# Antibody variants against a DUF982 domain-containing protein

The target, a DUF982 domain-containing protein from Rhodobacterales: MTSEPLSPTPLTLELADPKRLIFESFRIEGITPEECRSIFVDWALSLPEGVDAADAARLLLETHAPKAQAAGEAGHPMVKVLVEGATAARTTPRRKGGRAGRFAEME

The starting antibody Fv: VH: QVQLVQSGAEVKKPGASVKVSCKASGYTFTDANIHWVRQAPGQGLEWMGRIVLRLNKPKYAPRLQDRVTMTRDTSTSTVYMELSSLRSEDTAVYYCAREDYEEGLDYWGQGTTVTVSS VL: DVVMTQSPLSLPVTLGQPASISCKSSQSLLPSEGSNKLHWFQQRPGQSPRRLIYKVSNRASGVPDRFSGSGSGTDFTLKISRVEAEDVGVYYCMQTVQTPYTFGQGTRLEIK

Structure prediction before any mutation:
């Protein structure tokens, strides 16, 4: 039994945003960067076991950033927060050899 | 079970303020939002505003924004709606209602009758 | 503001017969993503409103299957397949696409 759901469970929007916190943040008129960071922390804590936060942030960025841009809100503060989350180094141990690293490894 | 319990009826004079409470139970208080909706005698429903409880961030109907304030107390799981400079046309039943993310107002309080008379 | 217009405003119905309530919005209720944000509420005499249908066609928990919702964009319908005595009350549609959120005027359903 693995601690990673790499093979059996594809990442879905339901898994990536189980309380729809990121979705809601794009609907709060006048939301500030600090409020977005607060929601982001709550969101990360809400993630199901086995869901990687950077992968989830990447999926949510791919989902929401184009819609924000189309609505004239390309500078929405949650977009920046998601970019930072999606580019964060994974917290997994630094292993070389086994599987090919798909992400920028910690330097 | 989700439950919203409101404070009791109020009688006020024009120019006064009223503060109605709405105590939530049966769910994690900050996971949903609370809306306030009022209904004048024999009339339909009017949305007054909502508060995003996670952020303590209200949004008010433009017609009321100068007179309405919505606040929360997370320690008691209670939302408050205060309406100032009361007029006779503010006579209504005031409801709090829970929004569970885009699924409408799924649970409603019992209502609080506010009567404004000179 | 999004204007919600219901018809009819008064709906007398014979027990056991169907009823249909129309709700029209002044602009599309379909968000850029997701379902139309149109909901239906029932208010029985002397009671708080109660959610019947959310996002056009989803019945709330405990709502009998004789209630159904349909529609898209600007035109929506609530149907009751066989009206029962307990269905007496006022029915409201509501949009949650943009603030201020708005309700229809209400449709008063009565038994003939």

The site combined helices and loops. It offered positive charges (K19, R20, R27, K67), negative charges (E24, E29, E35, D42) and hydrophobic side chains (L13, L21, F23, I28, I31, I39). Target residues appear here without a prefix, while H: and L: mark the antibody's heavy and light chains, each numbered sequentially.

All structures and effects on binding were computed, not measured in an experiment. A script chose the swaps, and each mutant was compared with the baseline, the best design up to that point.

1. H:D31→T was predicted to weaken binding greatly. In CDR-H1, the aspartate had rested against K19 and formed a salt bridge with it. Threonine is similar in size but neutral, so the missing charge was the likely cause, although the mutant could not be placed reliably on the target.

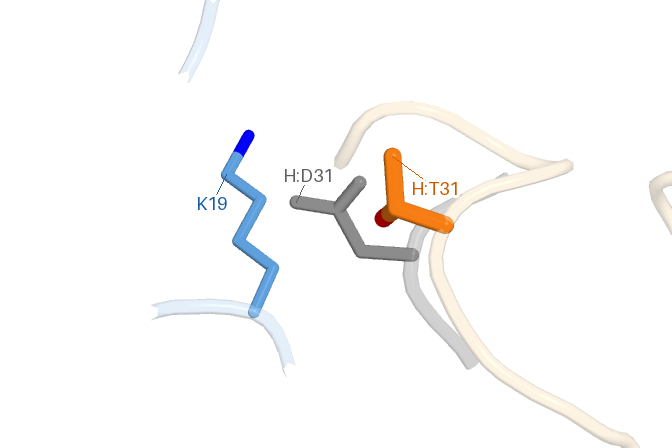
H:D31→T beside target K19, with the old side chain in gray, the new one in orange and the target in blue. Here and below, any dashes link polar atoms that lie close in one sampled model; some don't hold up in repeat predictions, and the text doesn't count them.

2. H:D31→W + H:E102→S made a far poorer predicted binder. Besides the acid facing K19, it removed a CDR-H3 glutamate that had lain against F23 and paired with R27. Losing two salt bridges plausibly hurt, but the modelled pose was uncertain and the swaps' effects could not be separated.

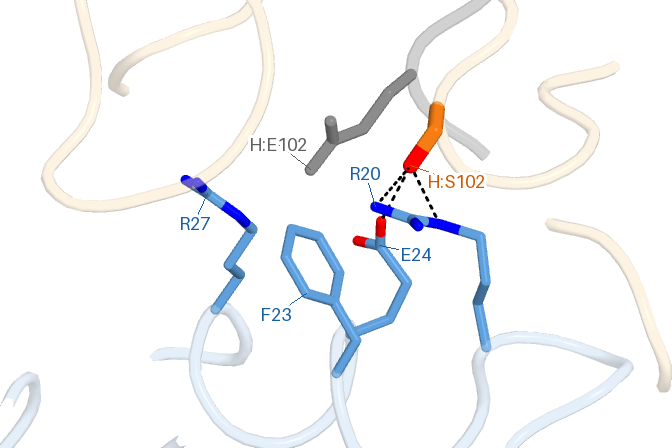
H:E102→S with target R20, F23, E24 and R27.

3. H:R54→G + H:Y101→Q was predicted to weaken binding. The CDR-H2 arginine had touched L21 and formed a salt bridge with D42, despite the like charge of K19 nearby, and the CDR-H3 tyrosine had leaned on R20. Glycine has no side chain and glutamine no ring, so either swap could have cost contact. No dependable pose emerged to show which.

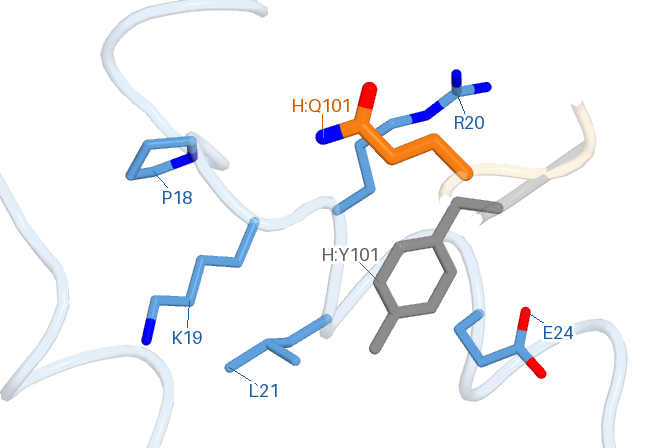
H:Y101→Q, overlaid on the baseline pose, with target P18, K19, R20, L21 and E24.

4. With H:K57→L, the antibody became a much poorer predicted binder. This CDR-H2 lysine had lain along I28 and E35, paired with the charge of E35 and hydrogen-bonded to the G30 backbone. Leucine supplies only hydrocarbon, which suggested that the polar contacts mattered, though the mutant's own placement was unclear.

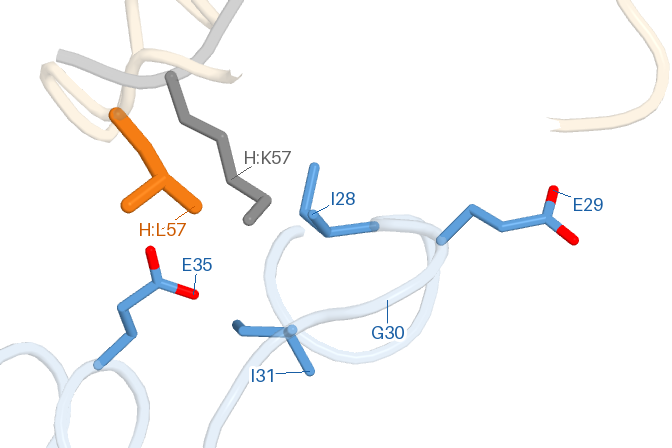
H:K57→L with target I28, E29, G30, I31 and E35.

5. H:D31→I + H:Y101→D was predicted to weaken binding sharply, and gave no trustworthy pose. Isoleucine could not replace the salt bridge to K19. An aspartate in place of the ring beside R20 might seem a good charge match, but any benefit was hidden in a mutant that again lacked H:D31.

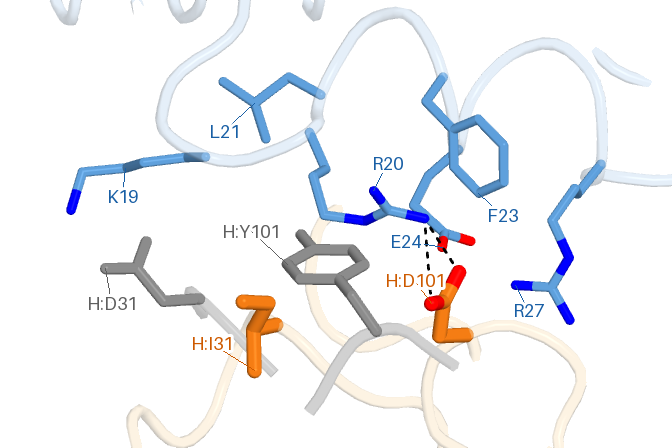
H:D31→I + H:Y101→D with target K19, R20, L21, F23, E24 and R27.

6. H:K57→R gave a poorer predicted binder, though the drop was smaller than with leucine. Arginine kept the positive charge that suited E35, but its broad tip may have fitted less well by I28 and the G30 backbone. With the pose in doubt, that remained an inference.

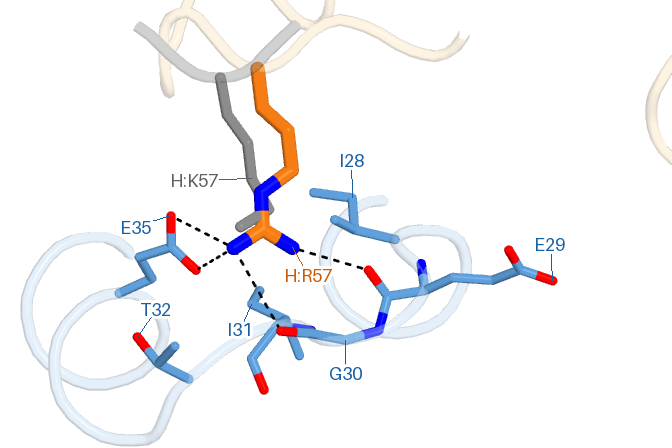
H:K57→R with target I28 through T32 and E35.

7. L:E33→N was predicted to weaken binding by a wide margin. The CDR-L1 glutamate had met K67 through both packing and a salt bridge. Asparagine is shorter and uncharged, so it probably gave up a light-chain anchor in this baseline; its own contacts could not be established.

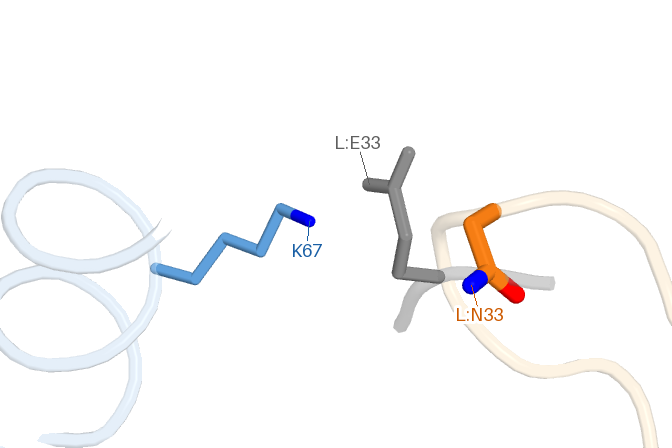
L:E33→N, overlaid on the baseline pose, with target K67.

8. H:R54→K produced a far poorer predicted binder with no settled position on the target. Lysine retained the charge but lacked arginine's flat guanidinium group, which can offer an acid such as D42 two hydrogen bonds. Positive charge alone appeared insufficient here.

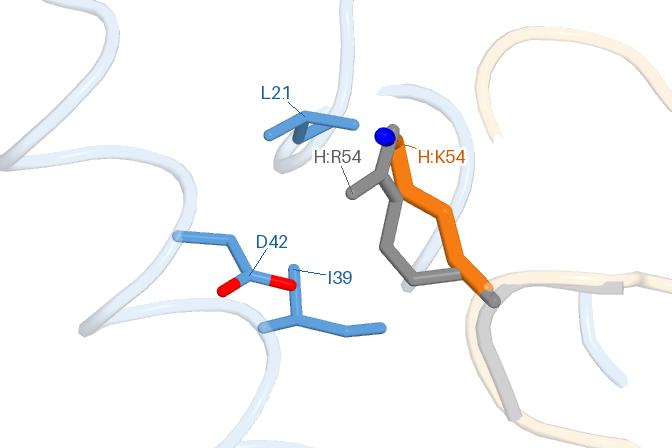
H:R54→K, overlaid on the baseline pose, with target L21, I39 and D42.

9. H:R54→P was predicted to weaken binding. Proline could not pair with D42 and may also have lost the contact with L21, but the pose was unreliable. The contacts did not explain why lysine had fared worse than either proline or the glycine-containing mutant.

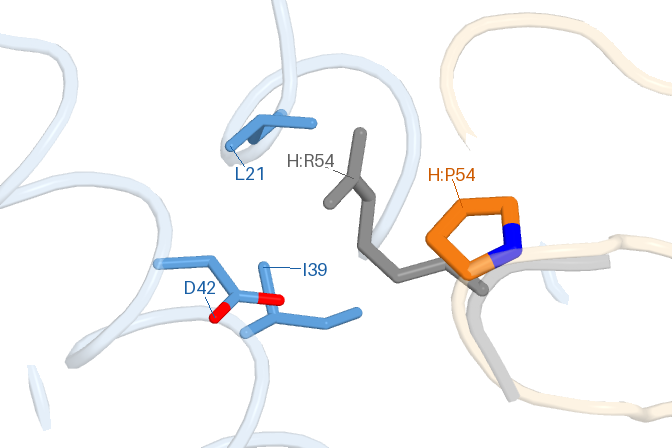
H:R54→P, overlaid on the baseline pose, with target L21, I39 and D42.

10. H:Y101→P + L:P31→D made a better predicted binder and became the baseline. Where the tyrosine had leaned on R20, proline sat against E24. Light-chain position 31 had no consistent target contact before or after. Elsewhere, H:E102 gained contact with R20 and L:E33 with F23, while H:N33 lost its hydrogen bond to E24. Adding one proline and removing another may have reshaped both loops, so neither swap could take the credit alone.

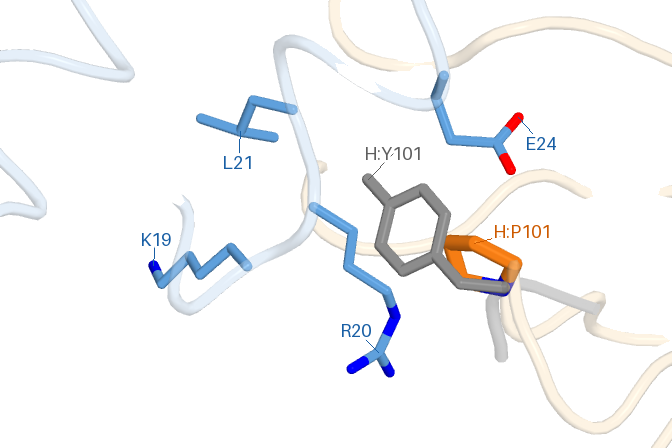
H:Y101→P with target K19, R20, L21 and E24.

11. H:V52→G was predicted to weaken binding. The CDR-H2 valine had made a hydrophobic contact with I28, which glycine did not keep, and the antibody shifted. H:N33 regained its bond to E24, and H:R50 bonded to the R27 backbone while approaching that residue's like charge. Packing was lost between H:P101 and E24, H:E102 and R20, and L:E33 and K67. The small valine thus seemed to help seat the wider interface.

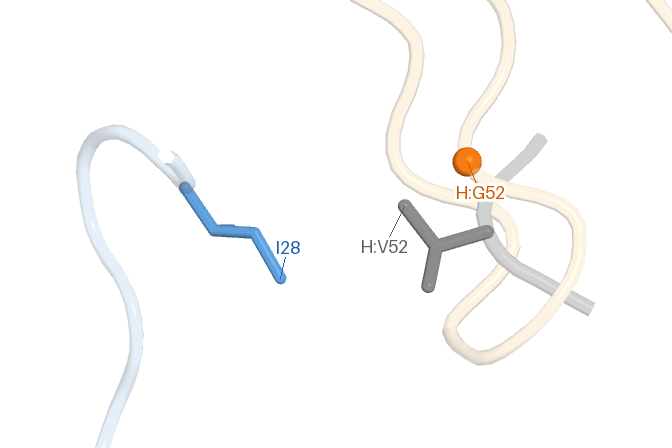
H:V52→G with target I28.

12. H:K57→H + H:P101→R yielded a much poorer predicted binder that could not be positioned with confidence. Histidine, shorter and mostly neutral, was an unlikely substitute in the salt bridge to E35. Arginine replaced the compact proline beside E24 with a long, charged side chain. Either change could have contributed.

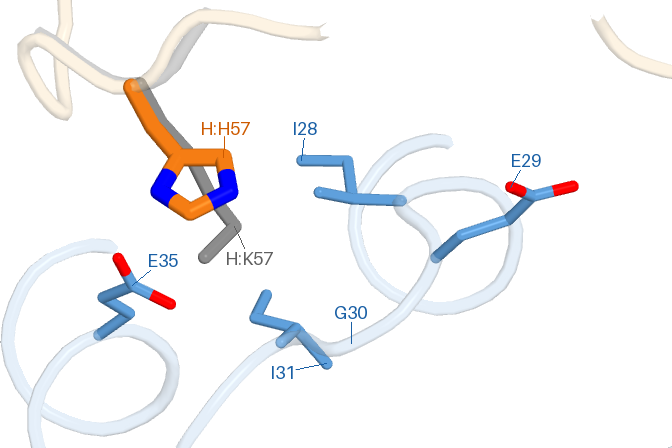
H:K57→H, overlaid on the baseline pose, with target I28, E29, G30, I31 and E35.

13. H:E102→G was predicted to strengthen binding and was carried forward. In the baseline, the glutamate had packed and paired with R20, whereas glycine only grazed R20, F23 and R27. However, the H:P101 backbone gained a hydrogen bond to R20, H:R50 bonded to the R27 backbone, and H:K59 settled against E29. H:K57 lost its packing with E35, and L:E33 let go of K67, salt bridge included. Removing the side chain may have let CDR-H3 fit well enough to outweigh those losses.

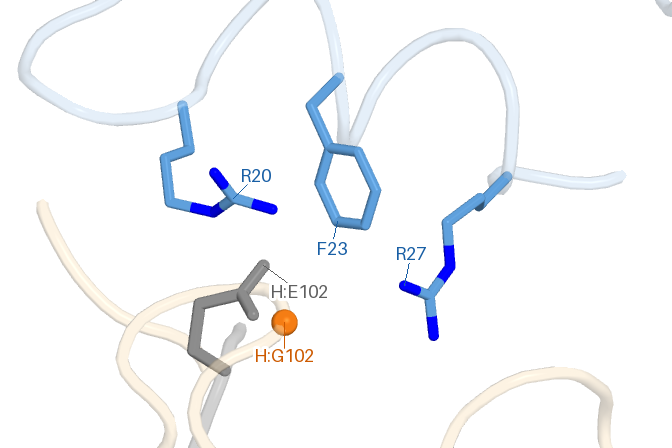
H:E102→G with target R20, F23 and R27.

14. H:R50→N + H:P101→Y was a poorer predicted binder. Asparagine kept neither the arginine's salt bridge with E24 nor its bond to the R27 backbone. Tyrosine returned to R20, giving up proline's backbone hydrogen bond and its contacts with F23 and E24. H:K57 regained contacts with G30 and E35, but light-chain contacts with L13 and F23 disappeared. The cost could not be assigned to one swap.

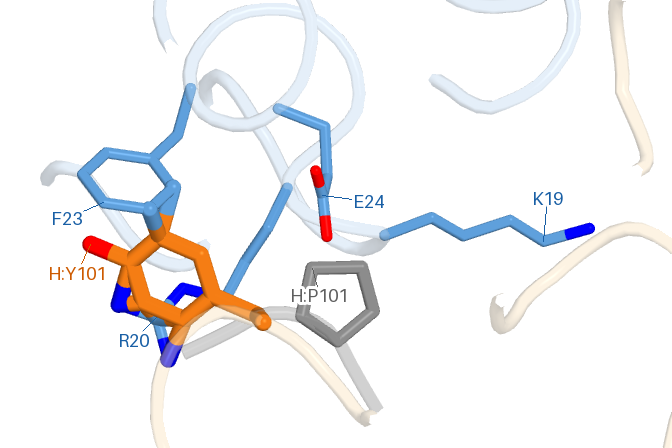
H:P101→Y with target K19, R20, F23 and E24.

15. L:K37→L was predicted to strengthen binding, and it joined the baseline. The CDR-L1 lysine had touched F23 but held a positive charge close to R20. Leucine merely brushed F23 and R27, while L:D31 came to rest on F23 and H:K57 on E35. Relief of charge repulsion seemed a likelier explanation than packing by the leucine itself.

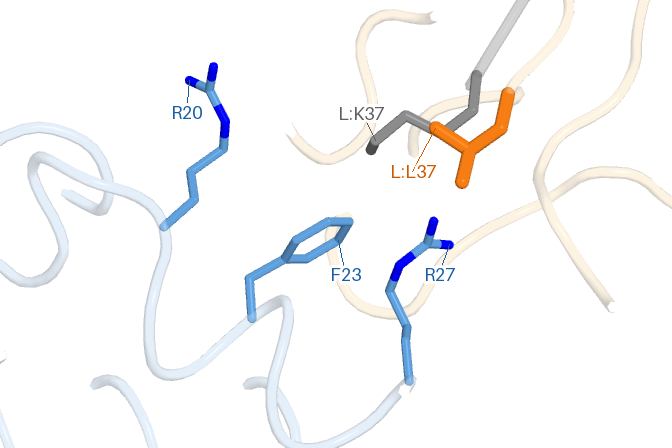
L:K37→L with target R20, F23 and R27.

16. H:E103→D + L:V97→W left predicted binding essentially unchanged and was not kept. The shorter acid lost a faint contact with R20. In CDR-L3, valine had only skimmed R27, while tryptophan hydrogen-bonded to it through the backbone. Meanwhile, R27 lost its salt bridge with H:E99 and its hydrogen bond with L:Y101, and L:E33 came near the like charge of D17. Gains and losses may have cancelled.

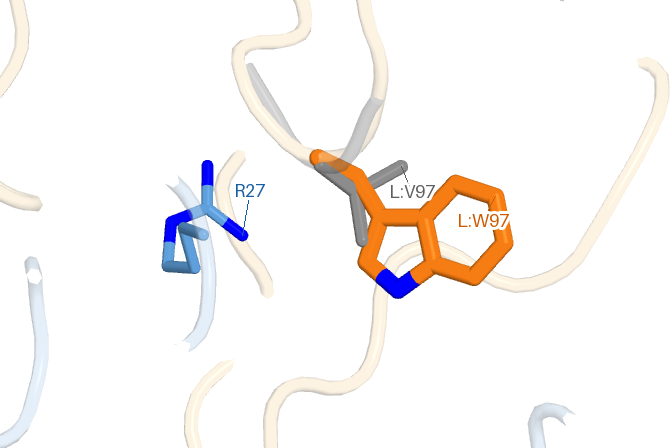
L:V97→W with target R27.

The best design was mutant 15, carrying H:Y101→P + H:E102→G + L:P31→D + L:K37→L. It was a far better predicted binder than the start, with a confidently modelled interface.

Its sequence: VH: QVQLVQSGAEVKKPGASVKVSCKASGYTFTDANIHWVRQAPGQGLEWMGRIVLRLNKPKYAPRLQDRVTMTRDTSTSTVYMELSSLRSEDTAVYYCAREDPGEGLDYWGQGTTVTVSS VL: DVVMTQSPLSLPVTLGQPASISCKSSQSLLDSEGSNLLHWFQQRPGQSPRRLIYKVSNRASGVPDRFSGSGSGTDFTLKISRVEAEDVGVYYCMQTVQTPYTFGQGTRLEIK

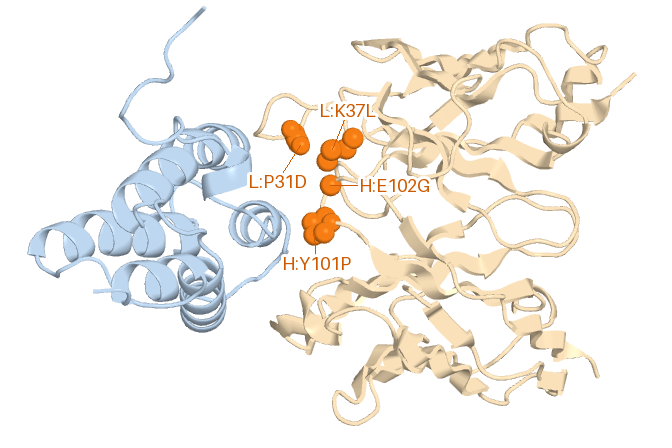
The final complex, with the target in pale blue, the antibody in pale orange and the side chains that differ from the start as orange spheres.

Against this target, the predictions favored specific charge pairs: aspartate at H:31 for K19, arginine at H:54 for D42, and lysine at H:57 for E35 and the G30 backbone. Beside them, they favored a hydrophobic valine at H:52 against I28. H:L55 on I31 and I39, H:K59 with E29, and H:E99 and L:Y101 with R27 also formed part of the final interface, though none was varied.

Near R20, F23 and R27, the predictions favored compact or uncharged residues: glycine at H:102, leucine at L:37, and proline at H:101, which arrived together with L:D31. Glutamate was preferred to asparagine at L:33, although it ended up against L13, F23 and H64 instead of K67. The changes to avoid were neutralizing the charges at H:31, H:54 and H:57, treating lysine and arginine as interchangeable, removing the side chain at H:52, and placing a positive charge beside R20.